Editing a nanobody against rare lipoprotein A

The target is rare lipoprotein A from Enterobacterales: MSAPAAAASGRFVVQVGAVSDQTRAQQYQQRLSQQFSVPGRVIQNGAVWRIQLGPFASKAEASALQQRLQTEAQLQSFIASAQ

The starting nanobody, numbered sequentially along its chain, is: QVQLVESGGGLVQAGGSLRLSCAASGRTFSIISTGWFRQAQGKEREFVATIIRLLSSTYYTNSVKGRFTISRDDATNTVYLQMNSLKPEDTAIYYCAASQYIGDGYDSALSGLYYWGQGTQVTVSS

The two are predicted to dock like this:
Amino acid sequence: MSAPAAAASGRFVVQVGAVSDQTRAQQYQQRLSQQFSVPGRVIQNGAVWRIQLGPFASKAEASALQQRLQTEAQLQSFIASAQ
Amino acid sequence: QVQLVESGGGLVQAGGSLRLSCAASGRTFSIISTGWFRQAQGKEREFVATIIRLLSSTYYTNSVKGRFTISRDDATNTVYLQMNSLKPEDTAIYYCAASQYIGDGYDSALSGLYYWGQGTQVTVSS
């Protein structure tokens, strides 16, 4: 039995978008996680798949990534609860 | 603020072509995603095509693949939808939508962050 370590470790995520295609969402998440050296996830919400980076233990860590996304990729994002 | 203005709609015979334009003005440097949506009379709005700057990627709904091409002209902040081999089933109001987030317009959590144009009518007669 494996533990859901990612679900237990952080309170904040950085959401960069959502799309209606799971495969595209996973591709975007994986590319961004690789580029910024952070974990990420894709969460279904109704008809869309949210693209999130993290989770992070602190809002400060999430904000630092948000600023990197803006400056390095010109990508807007928002911080949300990992729940 | 971002404003979107669609143009290029009209009446065309089946098999014909139209090119729709979506000109953006305002704070356009923040736009990451631009897409086209359409709504036929009595139907829900549906996704047609999107172009996402960050990943240099385009995506199309299945019914338009091979016939429609979305493109972007950065110099004029304009996104185009080239529609070839038009069918009566393509008749709809076509809307342009843009976002500062990665998206294709179906995201209810981000719906308030999309800018929408007023729409342009495309009518395809047989």

All structures and binding outcomes here are computed rather than measured.

The first design carries Q100M, G103S and D104I, and shows a large loss of predicted affinity against the starting parent sequence. In the parent, binder Gln100 rests on target Gln76, Gly103 grazes target Ala18 and Val19, and Asp104 hydrogen-bonds to target Ser20. The variant cannot be placed reliably, and no single edit can be blamed.

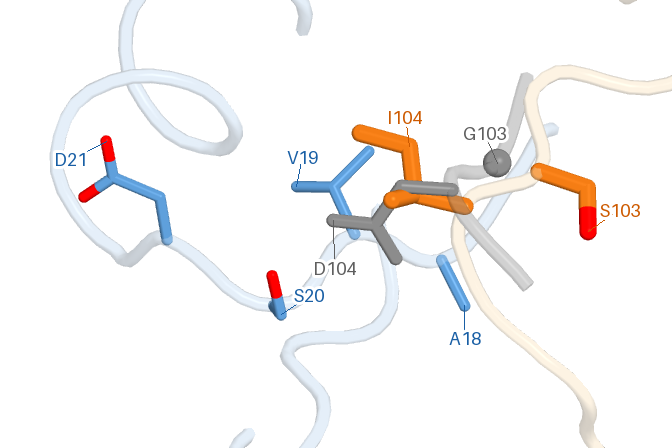
D104I and G103S near target Ala18 to Asp21, with old side chains gray, new ones orange and target residues blue. These views use one predicted model apiece and draw its polar contacts as dashes; the text goes by what most predictions agree on, which may be fewer bonds.

The I102V and D107E form is predicted to grip the target less tightly. Binder Ile102 makes backbone hydrogen bonds with target Val16 and Ala18 and lies against Tyr28 and Leu75. The shorter valine keeps only the Ala18 and Tyr28 contacts. Binder Glu107 trades contact with target Val48 for a salt bridge to Arg50, apparently too little compensation.

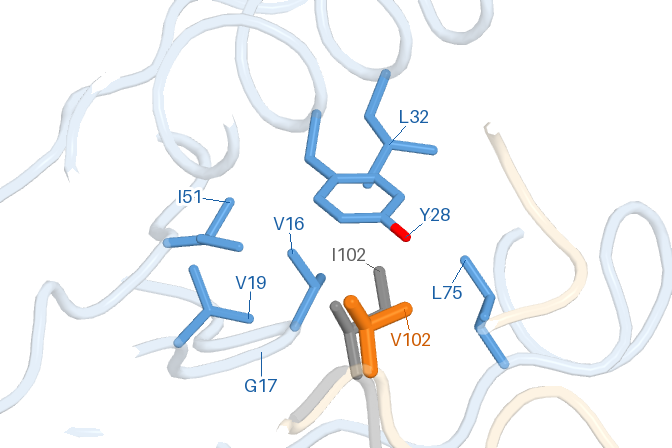
I102V among target Val16, Tyr28, Ile51 and Leu75.

The binder bearing Y59Q and I102N falls far below the parent sequence in predicted binding. Binder Tyr59 had touched target Asp21, and no dependable complex emerges after the edits. A polar asparagine plausibly suits the greasy patch around target Tyr28 and Leu75 poorly, though its effect is not isolated.

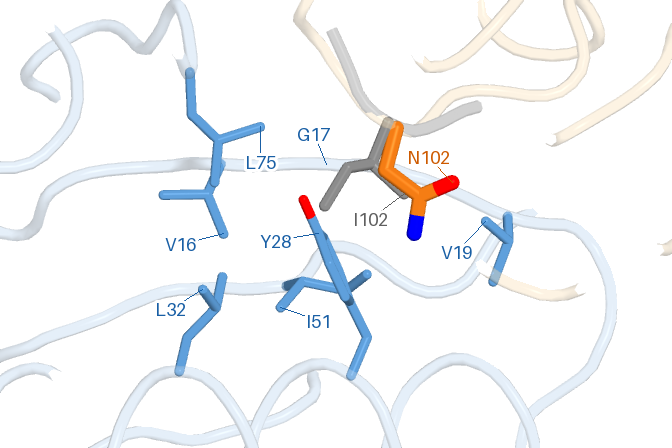
I102N among target Val16, Tyr28, Ile51 and Leu75.

Predicted binding after T58N, D104S and Y106N is sharply reduced. Binder Thr58 only brushed target Arg24, but Asp104 held target Ser20 and Tyr106 leaned on target Val48. Smaller polar replacements may give up that support, but the new arrangement is too uncertain to tell.

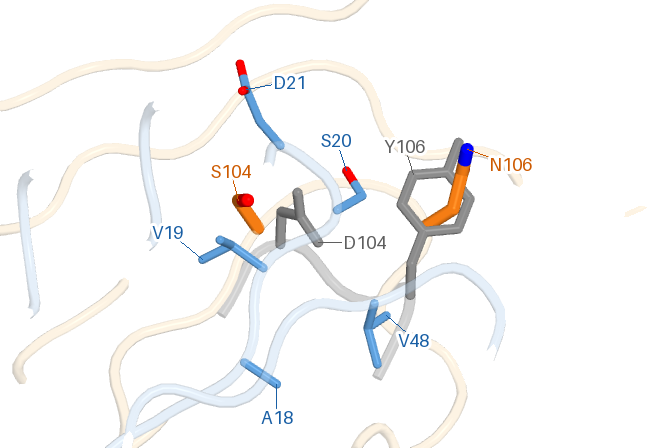
D104S and Y106N near target Val19, Ser20 and Val48.

Next come T58E, G103Y and L110S, which together neither help nor hurt predicted binding. Binder position 58 still skims target Arg24. The new Tyr103 settles against target Ala18, while Ser110 gives up leucine's contacts with target Gly17 and Phe78. Gain and loss may cancel, and the parent sequence stays.

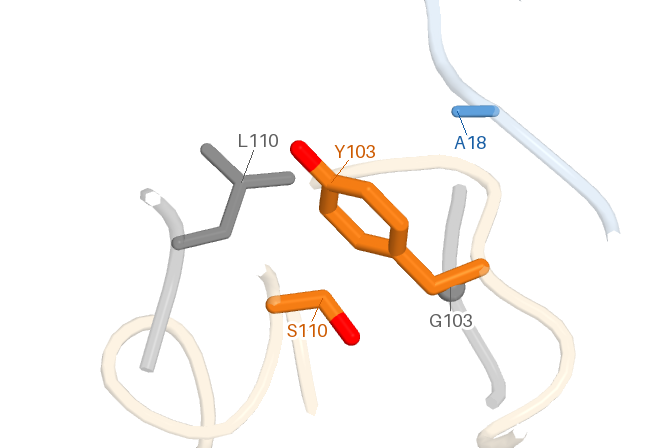
L110S and G103Y with target Ala18, the old binder laid onto the new pose.

Compared with the parent sequence, the binder carrying L55W and L113G gains predicted affinity. Binder Leu55 lay against target Tyr28 and Arg31. Tryptophan's larger ring keeps these, reaches Leu32 on the same helix and hydrogen-bonds to target Gln35. Binder Leu54 also picks up target Ala73, while Ser57 loses its hydrogen bond to target Tyr28. Binder position 113 makes no lasting contact either way, so tryptophan is the likelier cause. Both edits are carried forward.

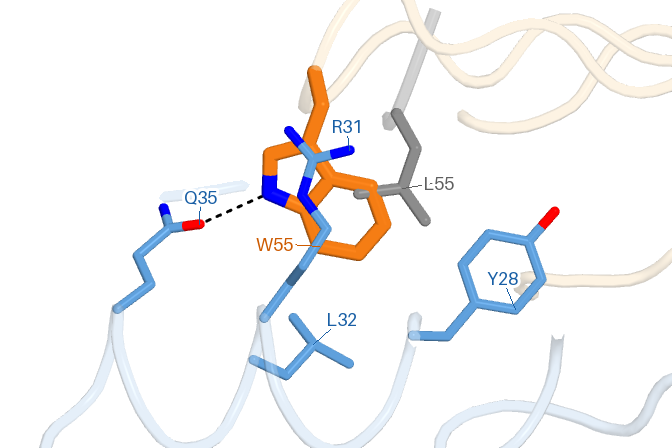
L55W beside target Tyr28, Arg31, Leu32 and Gln35.

The D104L form is predicted to grip more tightly and becomes the parent sequence. Binder Asp104's hydrogen bonds to target Ser20 give way to backbone bonds from binder Leu104 and Gly105 to target Ala18. Binder Asp107 leaves target Val48 and gains a hydrogen bond to Gln15 and a salt bridge to Arg50. Leucine seems to work indirectly, letting the CDR3 loop pair more fully with the target strand.

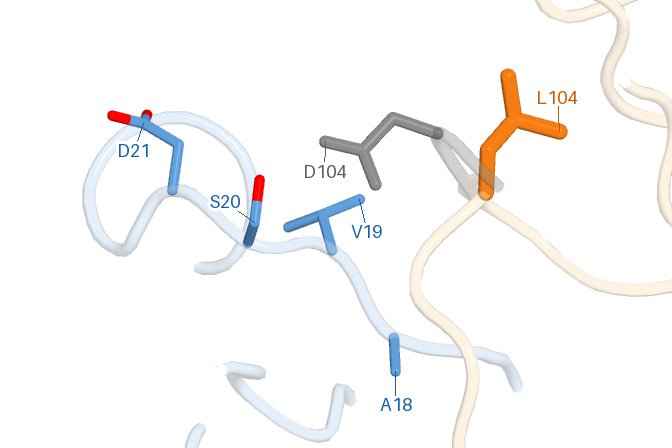
D104L beside target Ala18, Val19, Ser20 and Asp21.

The binder bearing W55L greatly underperforms the parent sequence in the prediction. The ring that spanned the target helix from Tyr28 to Gln35 is gone, and no reliable placement remains. The starting design managed with leucine here, so the contacts do not fully explain the size of the drop.

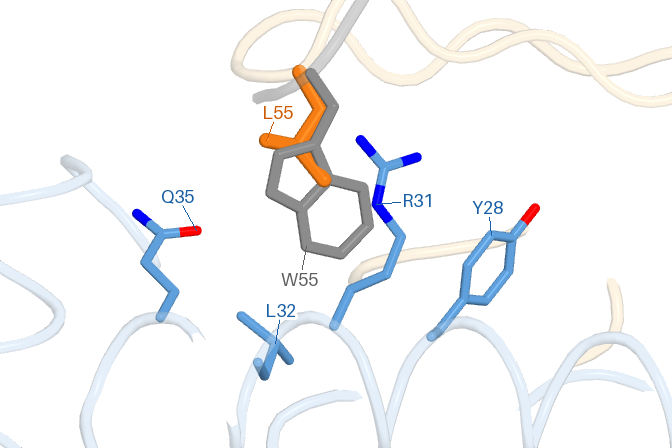
W55L laid onto the earlier design's pose, with target Tyr28, Arg31, Leu32 and Gln35.

After S57Y, G103I and L104D, predicted binding is reduced. Binder Tyr57 adds contact with target Tyr28 and a hydrogen bond to Arg31, while Ile103 stays as peripheral as glycine. Binder Asp104 returns to target Ser20, and positions 104 and 105 lose their backbone bonds to target Ala18. Binder Trp55 also loses its bond to target Gln35. These losses probably outweigh the additions.

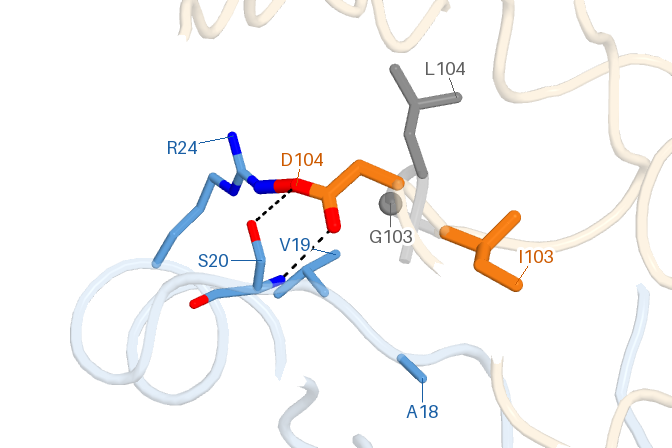
L104D and G103I near target Ala18, Val19, Ser20 and Arg24.

The next edit is L104Y, which badly hurts predicted binding. Binder Leu104's backbone bond to target Ala18 disappears, and tyrosine only grazes Ala18 and Ser20. Binder Ser57 regains its bond to target Tyr28, but the bulky ring at 104 may keep the loop from seating against the strand.

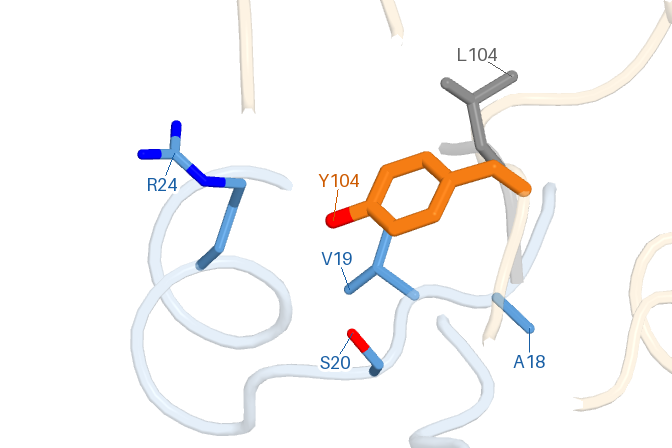
L104Y near target Ala18, Val19, Ser20 and Arg24.

Relative to the parent sequence, the design carrying S30R, S57Y and Q100R shows a large loss of computed affinity. Of the binder residues replaced, only Gln100 had a firm contact, with target Gln76. The modelled complex is too uncertain to show what the new side chains do.

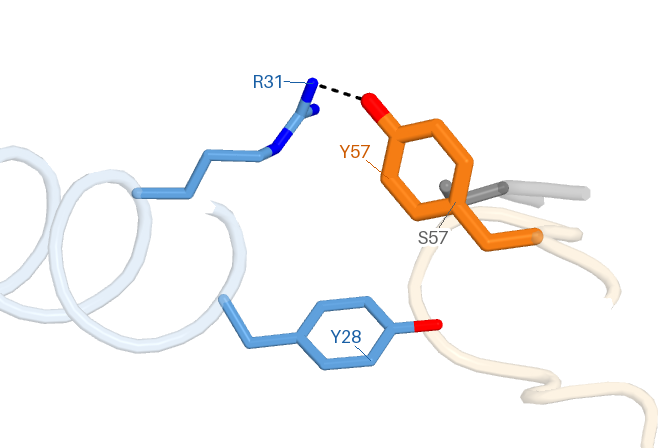
S57Y beside target Tyr28 and Arg31.

The S30R, S33T and S57Y form is predicted to hold the target more tightly, and all three edits join the parent sequence. Where binder Ser57 hardly reached target Arg31, tyrosine lies against both Tyr28 and Arg31. Binder Arg30 brushes target Gln76, binder Thr33 makes no lasting contact, and binder Ile102 gains target Ile51. Broader coverage of the helix is a plausible explanation. Since the previous design shared S30R and S57Y, its loss points to Q100R, although the absence of S33T could also matter.

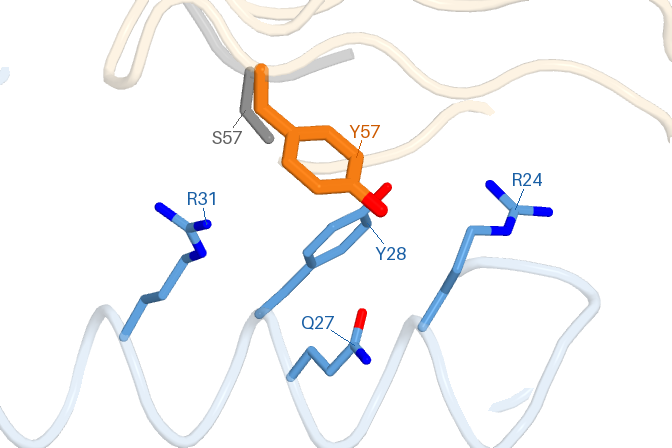
S57Y beside target Arg24, Gln27, Tyr28 and Arg31.

The binder bearing L104D is predicted to perform far worse than this new parent. Aspartate again bonds to target Ser20, at the cost of the backbone bonds from binder positions 104 and 105 to target Ala18 and the bond from binder Asp107 to target Gln15. As a lone edit, it strengthens the inference that strand pairing is worth more than the Ser20 bonds.

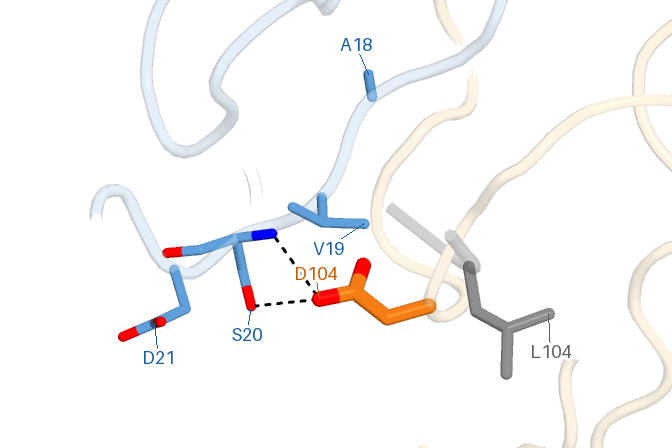
L104D beside target Ala18, Val19, Ser20 and Asp21.

Modelled binding after W55L on this parent is greatly reduced. Without binder Trp55's contacts along the target helix, there is again no trustworthy complex. Binder Tyr57 touches the same helix but apparently cannot stand in for it.

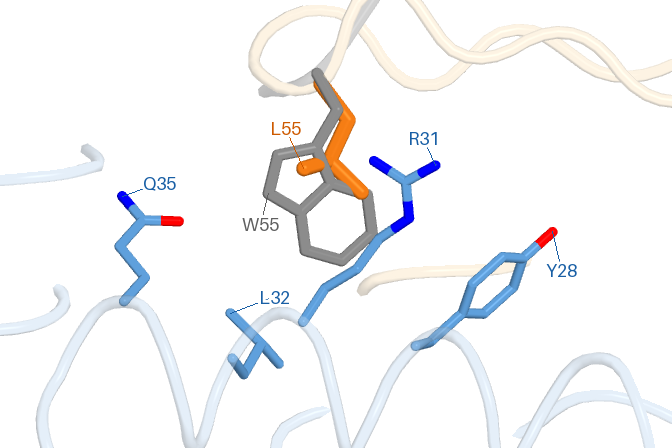
W55L laid onto the earlier design's pose, with target Tyr28, Arg31, Leu32 and Gln35.

Another design pairs Y101L with A109I, which severely hurts predicted binding. Binder Tyr101 covered target Val16, Gln76 and Ser77, and leucine misses Ser77. Binder Ala109 touched target Phe78, whereas isoleucine finds no steady partner. The nanobody shifts, losing its Leu54 contact with target Ala73 and its Trp55 bond to target Gln35. Either the missing ring or the added bulk could be responsible.

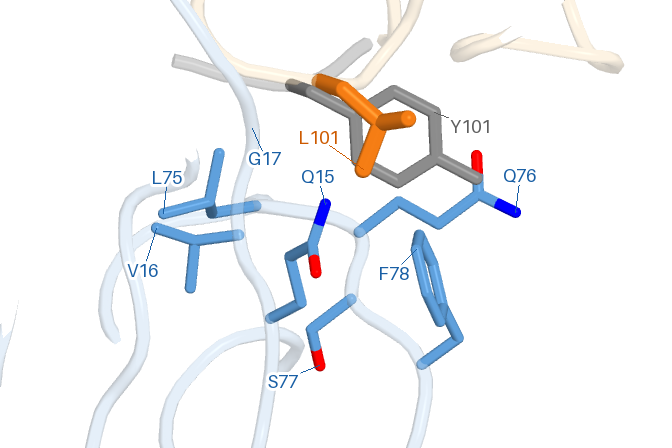
Y101L among target Val16, Gln76, Ser77 and Phe78.

Against the parent sequence, the binder carrying W55L, L104D and A109E shows a large loss of predicted affinity. Binder Leu55 keeps only target Tyr28, Asp104 swaps target Ala18 for Val19 and Ser20, and Glu109 exchanges target Phe78 for a salt bridge with Arg50. The nanobody shifts, and the new charge pair does not appear to offset two reversions that each hurt alone.

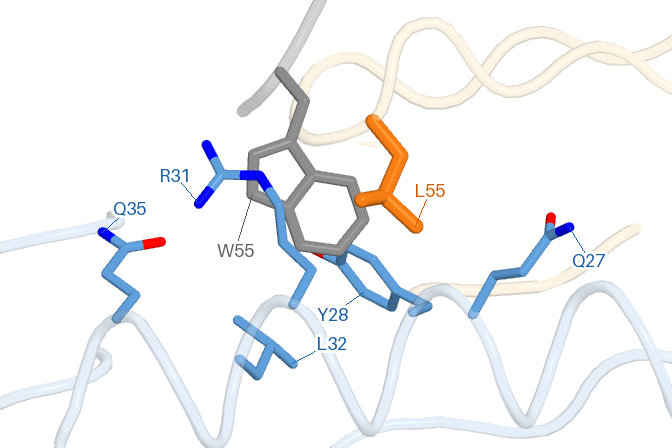
W55L beside target Tyr28, Arg31, Leu32 and Gln35.

The best design overall carries S30R, S33T, L55W, S57Y, D104L and L113G, and is predicted to bind far better than the start, with a confidently modelled interface: QVQLVESGGGLVQAGGSLRLSCAASGRTFRIITTGWFRQAQGKEREFVATIIRLWSYTYYTNSVKGRFTISRDDATNTVYLQMNSLKPEDTAIYYCAASQYIGLGYDSALSGGYYWGQGTQVTVSS

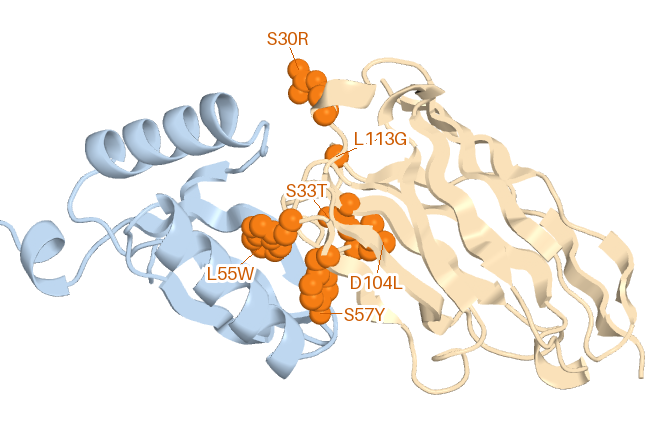
The whole final complex, with the target pale blue, the binder pale orange and side chains that differ from the start as orange spheres.

The predictions favor a binder that covers the target helix with aromatic CDR2 side chains and pairs its CDR3 backbone with the target strand at Val16 and Ala18. On the helix, tryptophan at binder position 55 has the strongest support, while tyrosine at 57 looks useful but is never tested alone. Along the strand, they favor hydrophobic isoleucine at binder position 102 and leucine at 104, with acidic Asp107 reaching target Gln15 and Arg50. Binder Gln100 and Tyr101 against target Gln76, and binder Ala109 and Leu110 against target Phe78, look worth keeping, though that evidence comes from combined edits.

The clearest things to avoid in the binder are leucine at 55 and aspartate or tyrosine at 104. Smaller or polar residues at 102 are also suspect, and a new salt bridge is no guarantee of better predicted binding when packing or backbone pairing is lost along the way.